# Fitting a nanobody to the loops of a phytocyanin

A histidine sits among glycine-rich loops on our target, a phytocyanin domain-containing protein from the birch family, Betulaceae. Here a nanobody is designed against that patch. Every structure and outcome below is computed, and none comes from an experiment.

Target sequence: MAMQITLLILMLAMPLAYGAQHTVGGTNGWTTGQDYATWAAGEKFVVGDTLLFNYDSSHKVDVVSQADYTACNTAKPTTSYQNGPTTVNLTTAGSMYFICPTSGHCAGGMKLEGPCLHSWARQEAVLHIFT

Starting nanobody: QVQLQESGGGLVQAGGSLRLSCAASGSISSFNIVGWYRQAPGKLRELVAAIFKDGMLEYADSVKGRFTISRDNAKNTVYLQMNSLKAEDTAVYYCNAGRTRGGKFGSYWGQGTQVTVSS

This is the structural model for those sequences.
Amino acid sequence: MAMQITLLILMLAMPLAYGAQHTVGGTNGWTTGQDYATWAAGEKFVVGDTLLFNYDSSHKVDVVSQADYTACNTAKPTTSYQNGPTTVNLTTAGSMYFICPTSGHCAGGMKLEGPCLHSWARQEAVLHIFT
Amino acid sequence: QVQLQESGGGLVQAGGSLRLSCAASGSISSFNIVGWYRQAPGKLRELVAAIFKDGMLEYADSVKGRFTISRDNAKNTVYLQMNSLKAEDTAVYYCNAGRTRGGKFGSYWGQGTQVTVSS
């Protein structure tokens, strides 16, 4: 009796650690000319979520520093993805910065800041169920 | 606020030509990008042709040699000359102009104009 109830509570708690997937740019995908800041403002990013980038072979997804994001400096990405689609796990609270390094594309709008909330915002909801 | 209005779309036979125009309500000469995008049903919106701030041009591979982008800064107008049209060019064509102001990239879109290429 008590062990079966404990297992049911653990089984119910496990799905709540599952993150959401955010499709970058919605149906427009990852391309030039898009306002990703406005798209991102309509999203709520939490650690454990993922970003999905849909793009053709003319583009890449580079993870960069804030300074390189602001300057559209393509020389030193932390991570570089190509051959989309690309899924990026959001593992750390705070902002992540993404650009396309193809010449002219970052200045042409292919840049995204992803401010990510701490995972305890989601875990707080789970813990509230047990209190 | 910049408003963009497309014109020149329509139905055309394969192998034919169309010229799209995009009139801007204000100056777009200093924008980071001005250009044409297209979207067919069930597909991503894709770049067709763009003029970047430094004057660099970009074309999608599928349209190189057939399409020409140009602009008239005095008229605040962007053009797309489309020659040797193919059925796969059928899409809604959107004009776009984008710029960074205060560190934030913003863009303006026209309503779109339908181009339909019949065989």
């Amino acid at each position: 009796m008590a062990m079966q109830i404990t297992l049911l509570i653990l089984m119910l708690a496990m799905p709540l650690a599952y993150g959401a997937q955010h499709t970058v740019g919605g149906t427009n995908g990852w391309t030039t000319g898009q306002d990703y800041a406005t798209w991102a403002a309509g999203e709520k990013f939490v650690v454990g979520d993922t970003l999905l980038f849909n793009y053709d072979s003319s583009h890449k997804v580079d993870v960069v520093s804030q300074a390189d994001y602001t300057a559209c400096n393509t020389a030193k990405p932390t991570t570089s993805y190509q051959n989309g689609p690309t899924t990026v796990n959001l593992t750390t609270a705070g902002s992540m910065y993404f650009i396309c390094p193809t010449s002219g594309h970052c200045a042409g709008g292919m840049k995204l800041e992803g401010p990510c909330l701490h995972s305890w915002a989601r875990q707080e909801a789970v813990l509230h169920i047990f209190t | 606020q910049v408003q963009l209005q497309e014109s020149g779309g329509g139905l055309v036979q394969a192998g034919g030509s169309l010229r799209l125009s995009c009139a801007a309500s204000g100056s777009i000469s200093s924008f980071n990008i001005v250009g044409w995008y297209r979207q067919a049903p069930g597909k991503l919106r894709e770049l067709v042709a763009a003029i970047f701030k430094d004057g660099m041009l970009e074309y999608a591979d599928s349209v190189k040699g057939r399409f020409t982008i140009s602009r008239d800064n005095a008229k605040n107008t962007v053009y797309l000359q489309m020659n040797s049209l193919k059925a796969e060019d059928t899409a809604v064509y959107y004009c776009n102009a984008g710029r960074t102001r205060g560190g934030k990239f913003g863009s303006y879109w026209g309503q779109g104009t339908q181009v339909t290429v019949s065989s």

Numbering runs sequentially along each chain, not by an antibody scheme, and residues belong to the nanobody unless marked as the target's. Each design modifies the reference, the best sequence so far, and is compared with it.

## CDR3 and the target's G33–T38 stretch

In CDR3, the third binding loop, N96 hydrogen-bonds to the backbone of target G33, while F105 rests on target G33, Q34, G108 and G109. What does N96Q/F105I do?

Prediction: The modelled interface deteriorates sharply, leaving no reliable pose. A flat ring may suit these glycines better than branched isoleucine, but either change could be responsible.

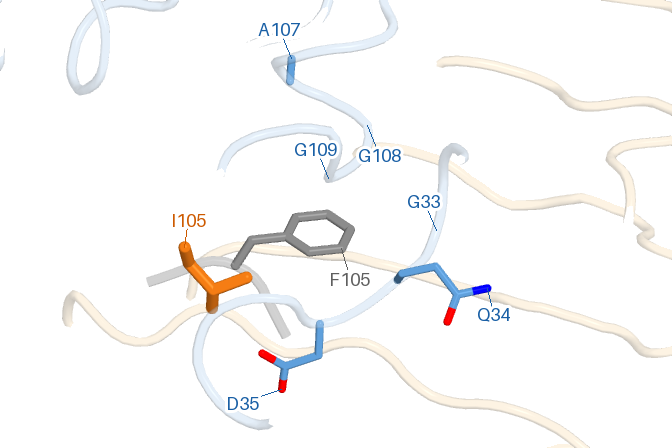
F105I overlaid on the reference pose near target G33 and G108, with the old side chain gray, the new one orange and target residues blue. The close-ups each come from a single predicted structure, whose polar contacts are dashed; the text follows the consensus of the predictions, so the two can differ.

S107 also hydrogen-bonds to the backbone of target G33. How does S107K fare?

Prediction: This change is predicted to impair binding severely. The nanobody has no dependable placement, perhaps because lysine is too long for serine's close approach to the backbone.

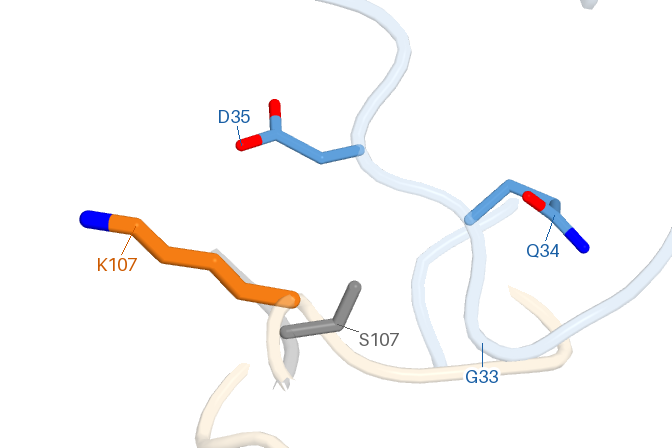
S107K on the reference pose, beside target G33, Q34 and D35.

F105 and S107 both meet target G33. What happens with two amides, F105Q/S107N?

Prediction: Predicted binding is greatly reduced, and the pose is uncertain. Lost aromatic packing, a disturbed hydrogen bond or both could explain it.

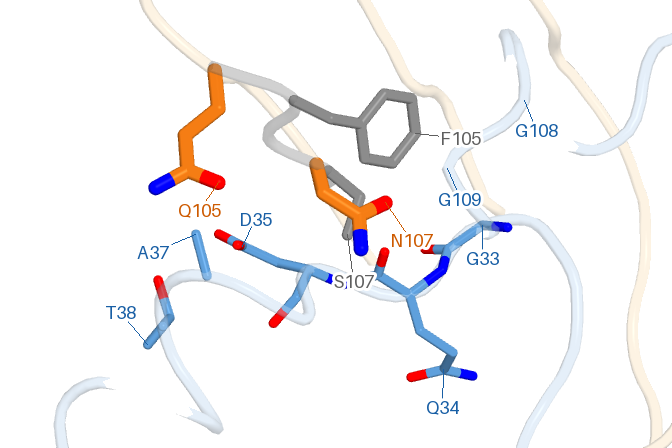
F105Q/S107N on the reference pose, near target G33, Q34 and G108.

K104 lies against A37 in a target helix. Does K104R, which keeps the charge, matter?

Prediction: The modelled interface improves, and this design becomes the reference. Arginine keeps the packing and adds a salt bridge to target D35 and a hydrogen bond to target T38. Its broad guanidinium group probably reaches partners that lysine misses.

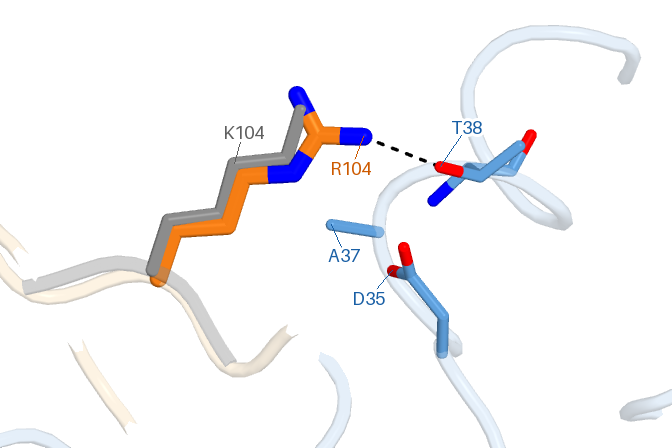
K104R with target D35, A37 and T38.

## CDR2 and the middle of CDR3

F52 in CDR2 sits against target G104 and H105, while T100 grazes target A107. What comes of F52Y/T100D?

Prediction: Predicted binding is improved, and both changes carry forward. Y52 retains its packing and hydrogen-bonds to target H105, while D100 forms a salt bridge with target K111. The G103 backbone also bonds to that lysine, and F105 gains contact with target A107, although N32 loses its hydrogen bond there. Either new polar group could contribute.

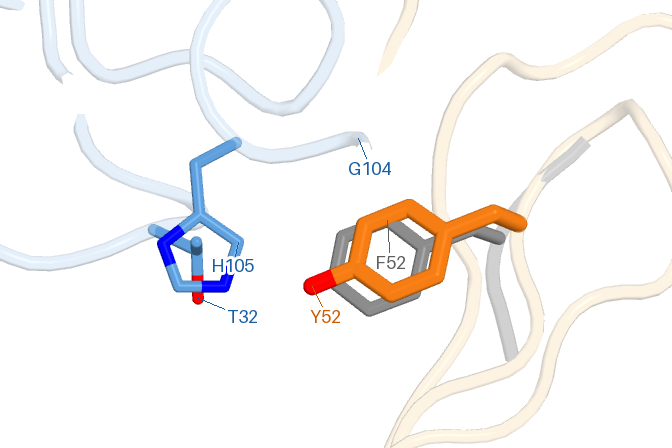
F52Y with target T32, G104 and H105.

G103 now meets target K111 through its backbone. What if G103S adds a side chain?

Prediction: Predicted binding falls steeply, with no trustworthy pose. The loop may need a backbone shape that glycine adopts more easily than other residues.

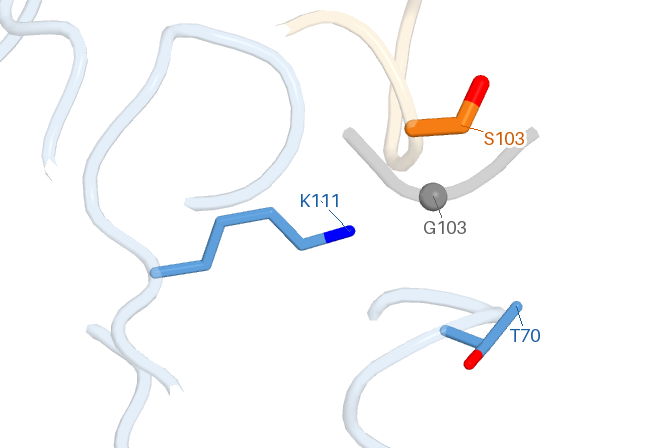
G103S on the reference pose, near target T70 and K111.

V34, K53 and D54 have no stable target contacts, and G106 only brushes target D35. How does V34L/K53S/D54N/G106Y compare?

Prediction: The set is predicted to improve binding and joins the reference. N54 grazes target S103, the other new residues make no lasting contact, and framework W109 settles against target G33. These contacts do not clearly explain the gain or single out a change.

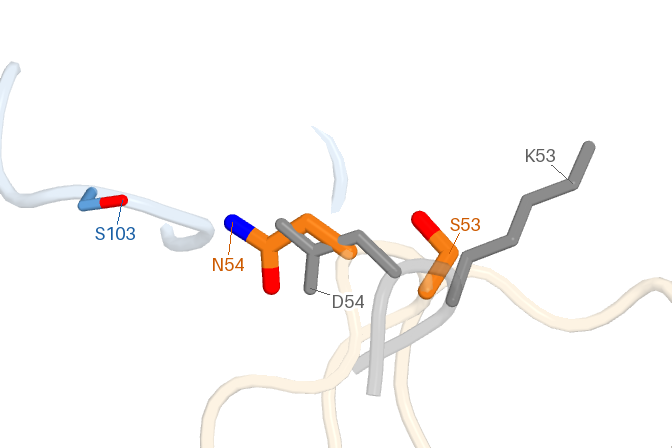
D54N and K53S near target S103.

N54 lightly touches target S103, as G102 does target T70. What is the effect of N54T/G102Q?

Prediction: Predicted binding is essentially unchanged, so the reference stays. T54 loses its light contact, Q102 still skims target T70, and W109 no longer packs against target G33. Both changed positions seem peripheral.

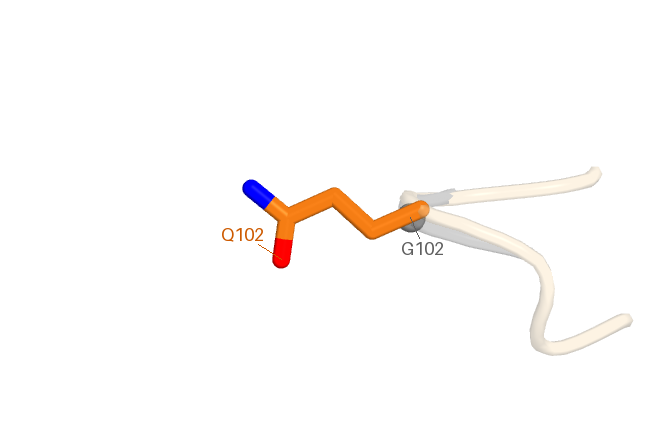
G102Q in close-up.

## Around the target's S103–G109 loop

I33 in CDR1 contacts target T32 and G108, and M56 leans on target S103. What follows from I33P/M56I?

Prediction: The modelled interface deteriorates markedly. P33 retains only target G108, I56 scarcely reaches target S103, and N32 and Y52 lose hold of target A107 and H105, respectively. Proline's rigidity or isoleucine's branching may displace the neighbours.

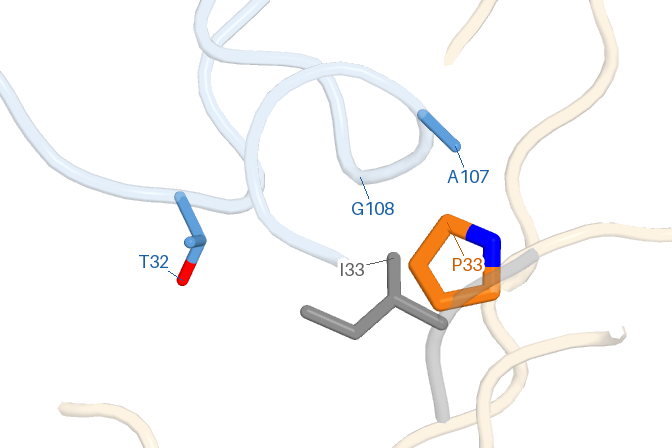
I33P with target T32, A107 and G108.

R104 engages target D35, A37 and T38, while F105 spans target G33, Q34 and A107–G109. Where does R104G/F105L lead?

Prediction: Predicted binding is much reduced. G104 loses arginine's partners, L105 misses target Q34 and A107, and the loop's backbone bonds rearrange around target Y69 and K111. The new contacts apparently cannot replace those of the larger side chains.

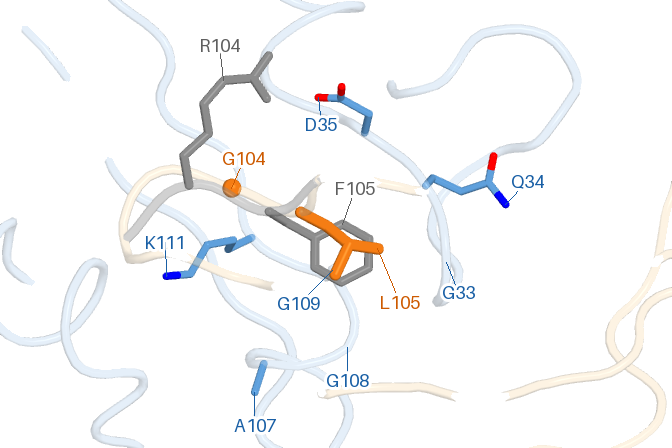
R104G/F105L with target G33, D35, G108 and K111.

N32 rests on target A107, and Y52 meets target G104 and H105. What about N32R/Y52M?

Prediction: The pair is predicted to impair binding heavily. R32 still touches target A107, but M52 trades tyrosine's partners for target T32, and G103 loses its bond to target K111. Removing the ring and hydroxyl is a plausible cause, though N32R may share the blame.

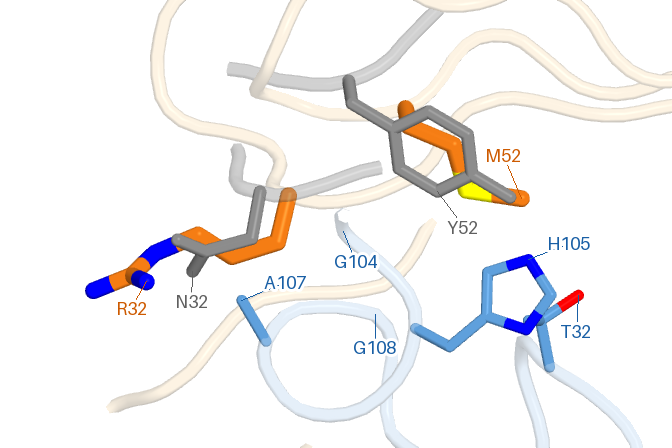
N32R/Y52M with target T32, H105 and A107.

N32 and M56 touch target A107 and S103, R104 pairs with target D35, and F105 covers the target's glycines. How does N32R/M56L/R104M/F105H perform?

Prediction: The modelled interface deteriorates badly, and no clear pose emerges. Methionine cannot form the salt bridge and histidine is more polar than phenylalanine, but the individual effects cannot be separated.

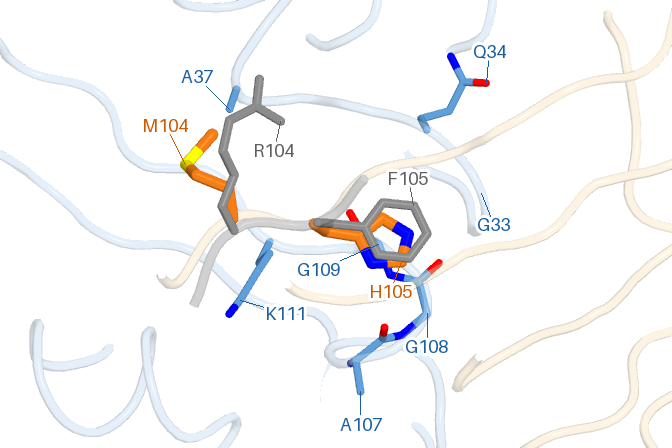
R104M and F105H on the reference pose, near target G33, A37 and G108.

## Polar contacts at target H105 and K111

Y52, D100, R104 and S107 make polar contacts with target H105, K111, D35 and G33, respectively. What does Y52N/D100M/R104N/S107N bring?

Prediction: Predicted binding drops a long way, without a credible pose. Removing the charges behind the salt bridges probably contributes.

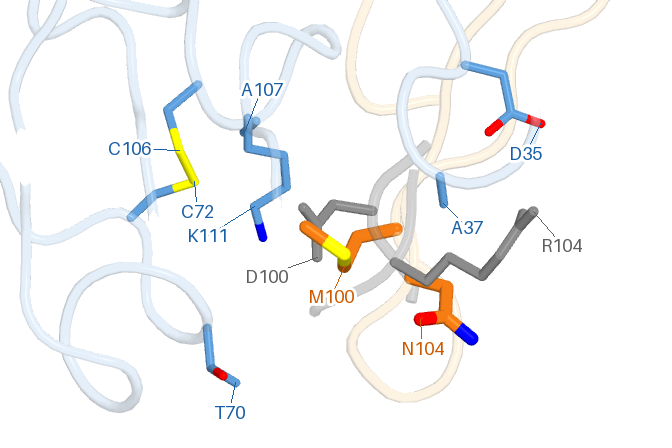
D100M and R104N on the reference pose, near target D35 and K111.

Y52 bonds to target H105 and G103 to target K111, while N96 and G102 skim target G33 and T70. What results from Y52D/N96G/G102F/G103F?

Prediction: These changes are predicted to impair binding greatly, and the placement is unresolved. Replacing G103 may be enough, as G103S suggests, though the others could add to the damage.

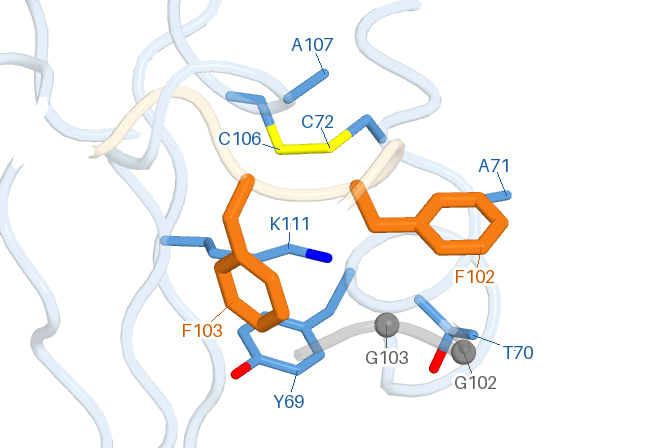
G102F and G103F on the reference pose, near target Y69, T70 and K111.

D100 pairs with target K111. What happens when D100T restores the starting threonine?

Prediction: Predicted binding is reduced. T100 makes no stable contact, G103 loses its bond to the lysine, and Y37 and F105 lose some packing. This isolated change supports a role for aspartate, probably in holding the loop against the target.

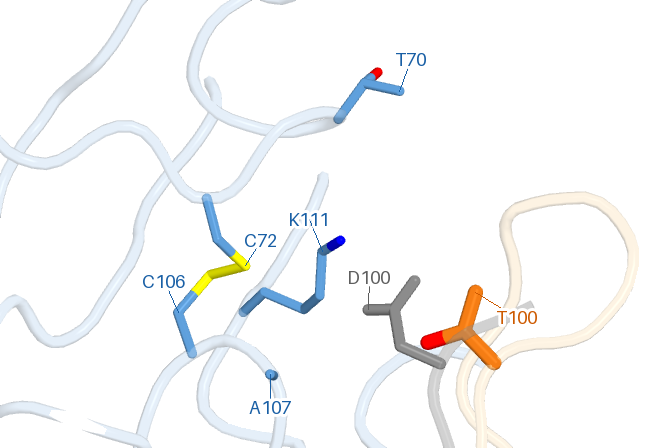
D100T with target A107 and K111.

## Packing against small target residues

M56 lies against target S103. Does M56L make a difference?

Prediction: Predicted binding stays about level, and the reference keeps methionine. Leucine touches the same serine, suggesting that either nonpolar side chain can serve.

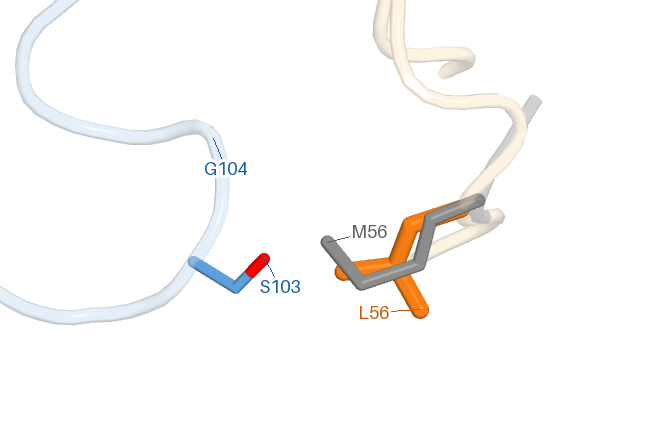
M56L with target S103 and G104.

F105 covers target G33, Q34 and A107–G109. How does the larger ring system of F105W fare?

Prediction: The modelled interface deteriorates severely, with no settled pose. Tryptophan is probably too bulky for the space between these target loops.

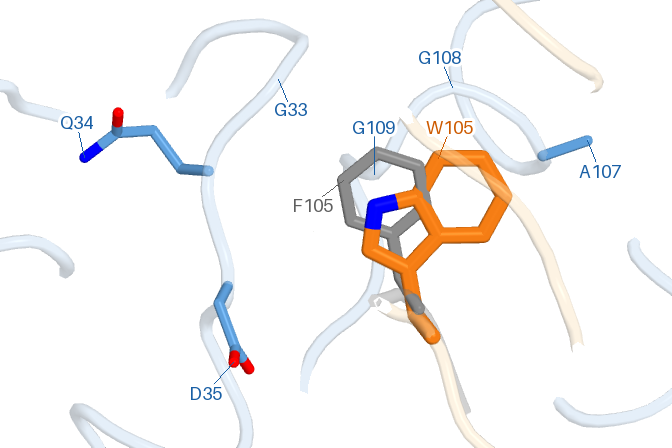
F105W on the reference pose, near target G33, Q34 and A107–G109.

## What this target wants

The best design carries V34L/F52Y/K53S/D54N/T100D/K104R/G106Y. Its interface is confidently modelled, and predicted binding is greatly improved over the start.

Final nanobody: QVQLQESGGGLVQAGGSLRLSCAASGSISSFNILGWYRQAPGKLRELVAAIYSNGMLEYADSVKGRFTISRDNAKNTVYLQMNSLKAEDTAVYYCNAGRDRGGRFYSYWGQGTQVTVSS

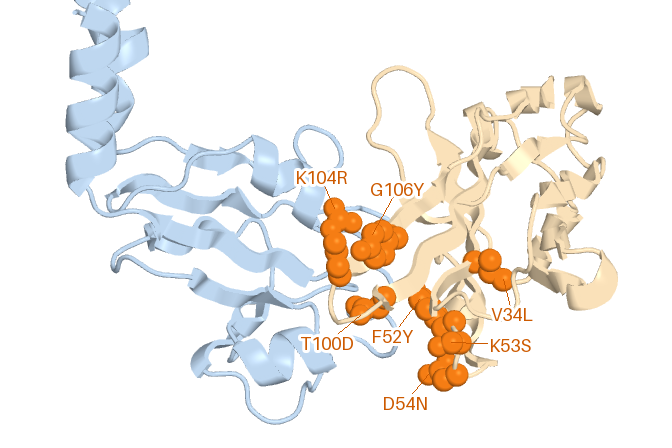
The final complex, with the target pale blue, the nanobody pale orange and side chains that differ from the start as orange spheres.

The predictions favor phenylalanine at 105 against the target's glycines, with complementary charges nearby: arginine at 104 for target D35 and aspartate at 100 for target K111. They also favor small residues, glycine at 103 and serine at 107, where hydrogen bonds involve a backbone.

Tyrosine at 52 appears to suit target H105, and isoleucine at 33 target T32 and G108, though neither is varied alone. Y37, R45, E58 and W109 supply further modelled hydrogen bonds but are never changed. Positions 54, 56 and 102 tolerate some substitution.

On these predictions, avoid tryptophan at 105, a side chain at 103, lysine at 107 and loss of the charge at 100. Smaller residues at 105 and neutral ones at 104 also look unfavorable, although that evidence comes only from combined changes.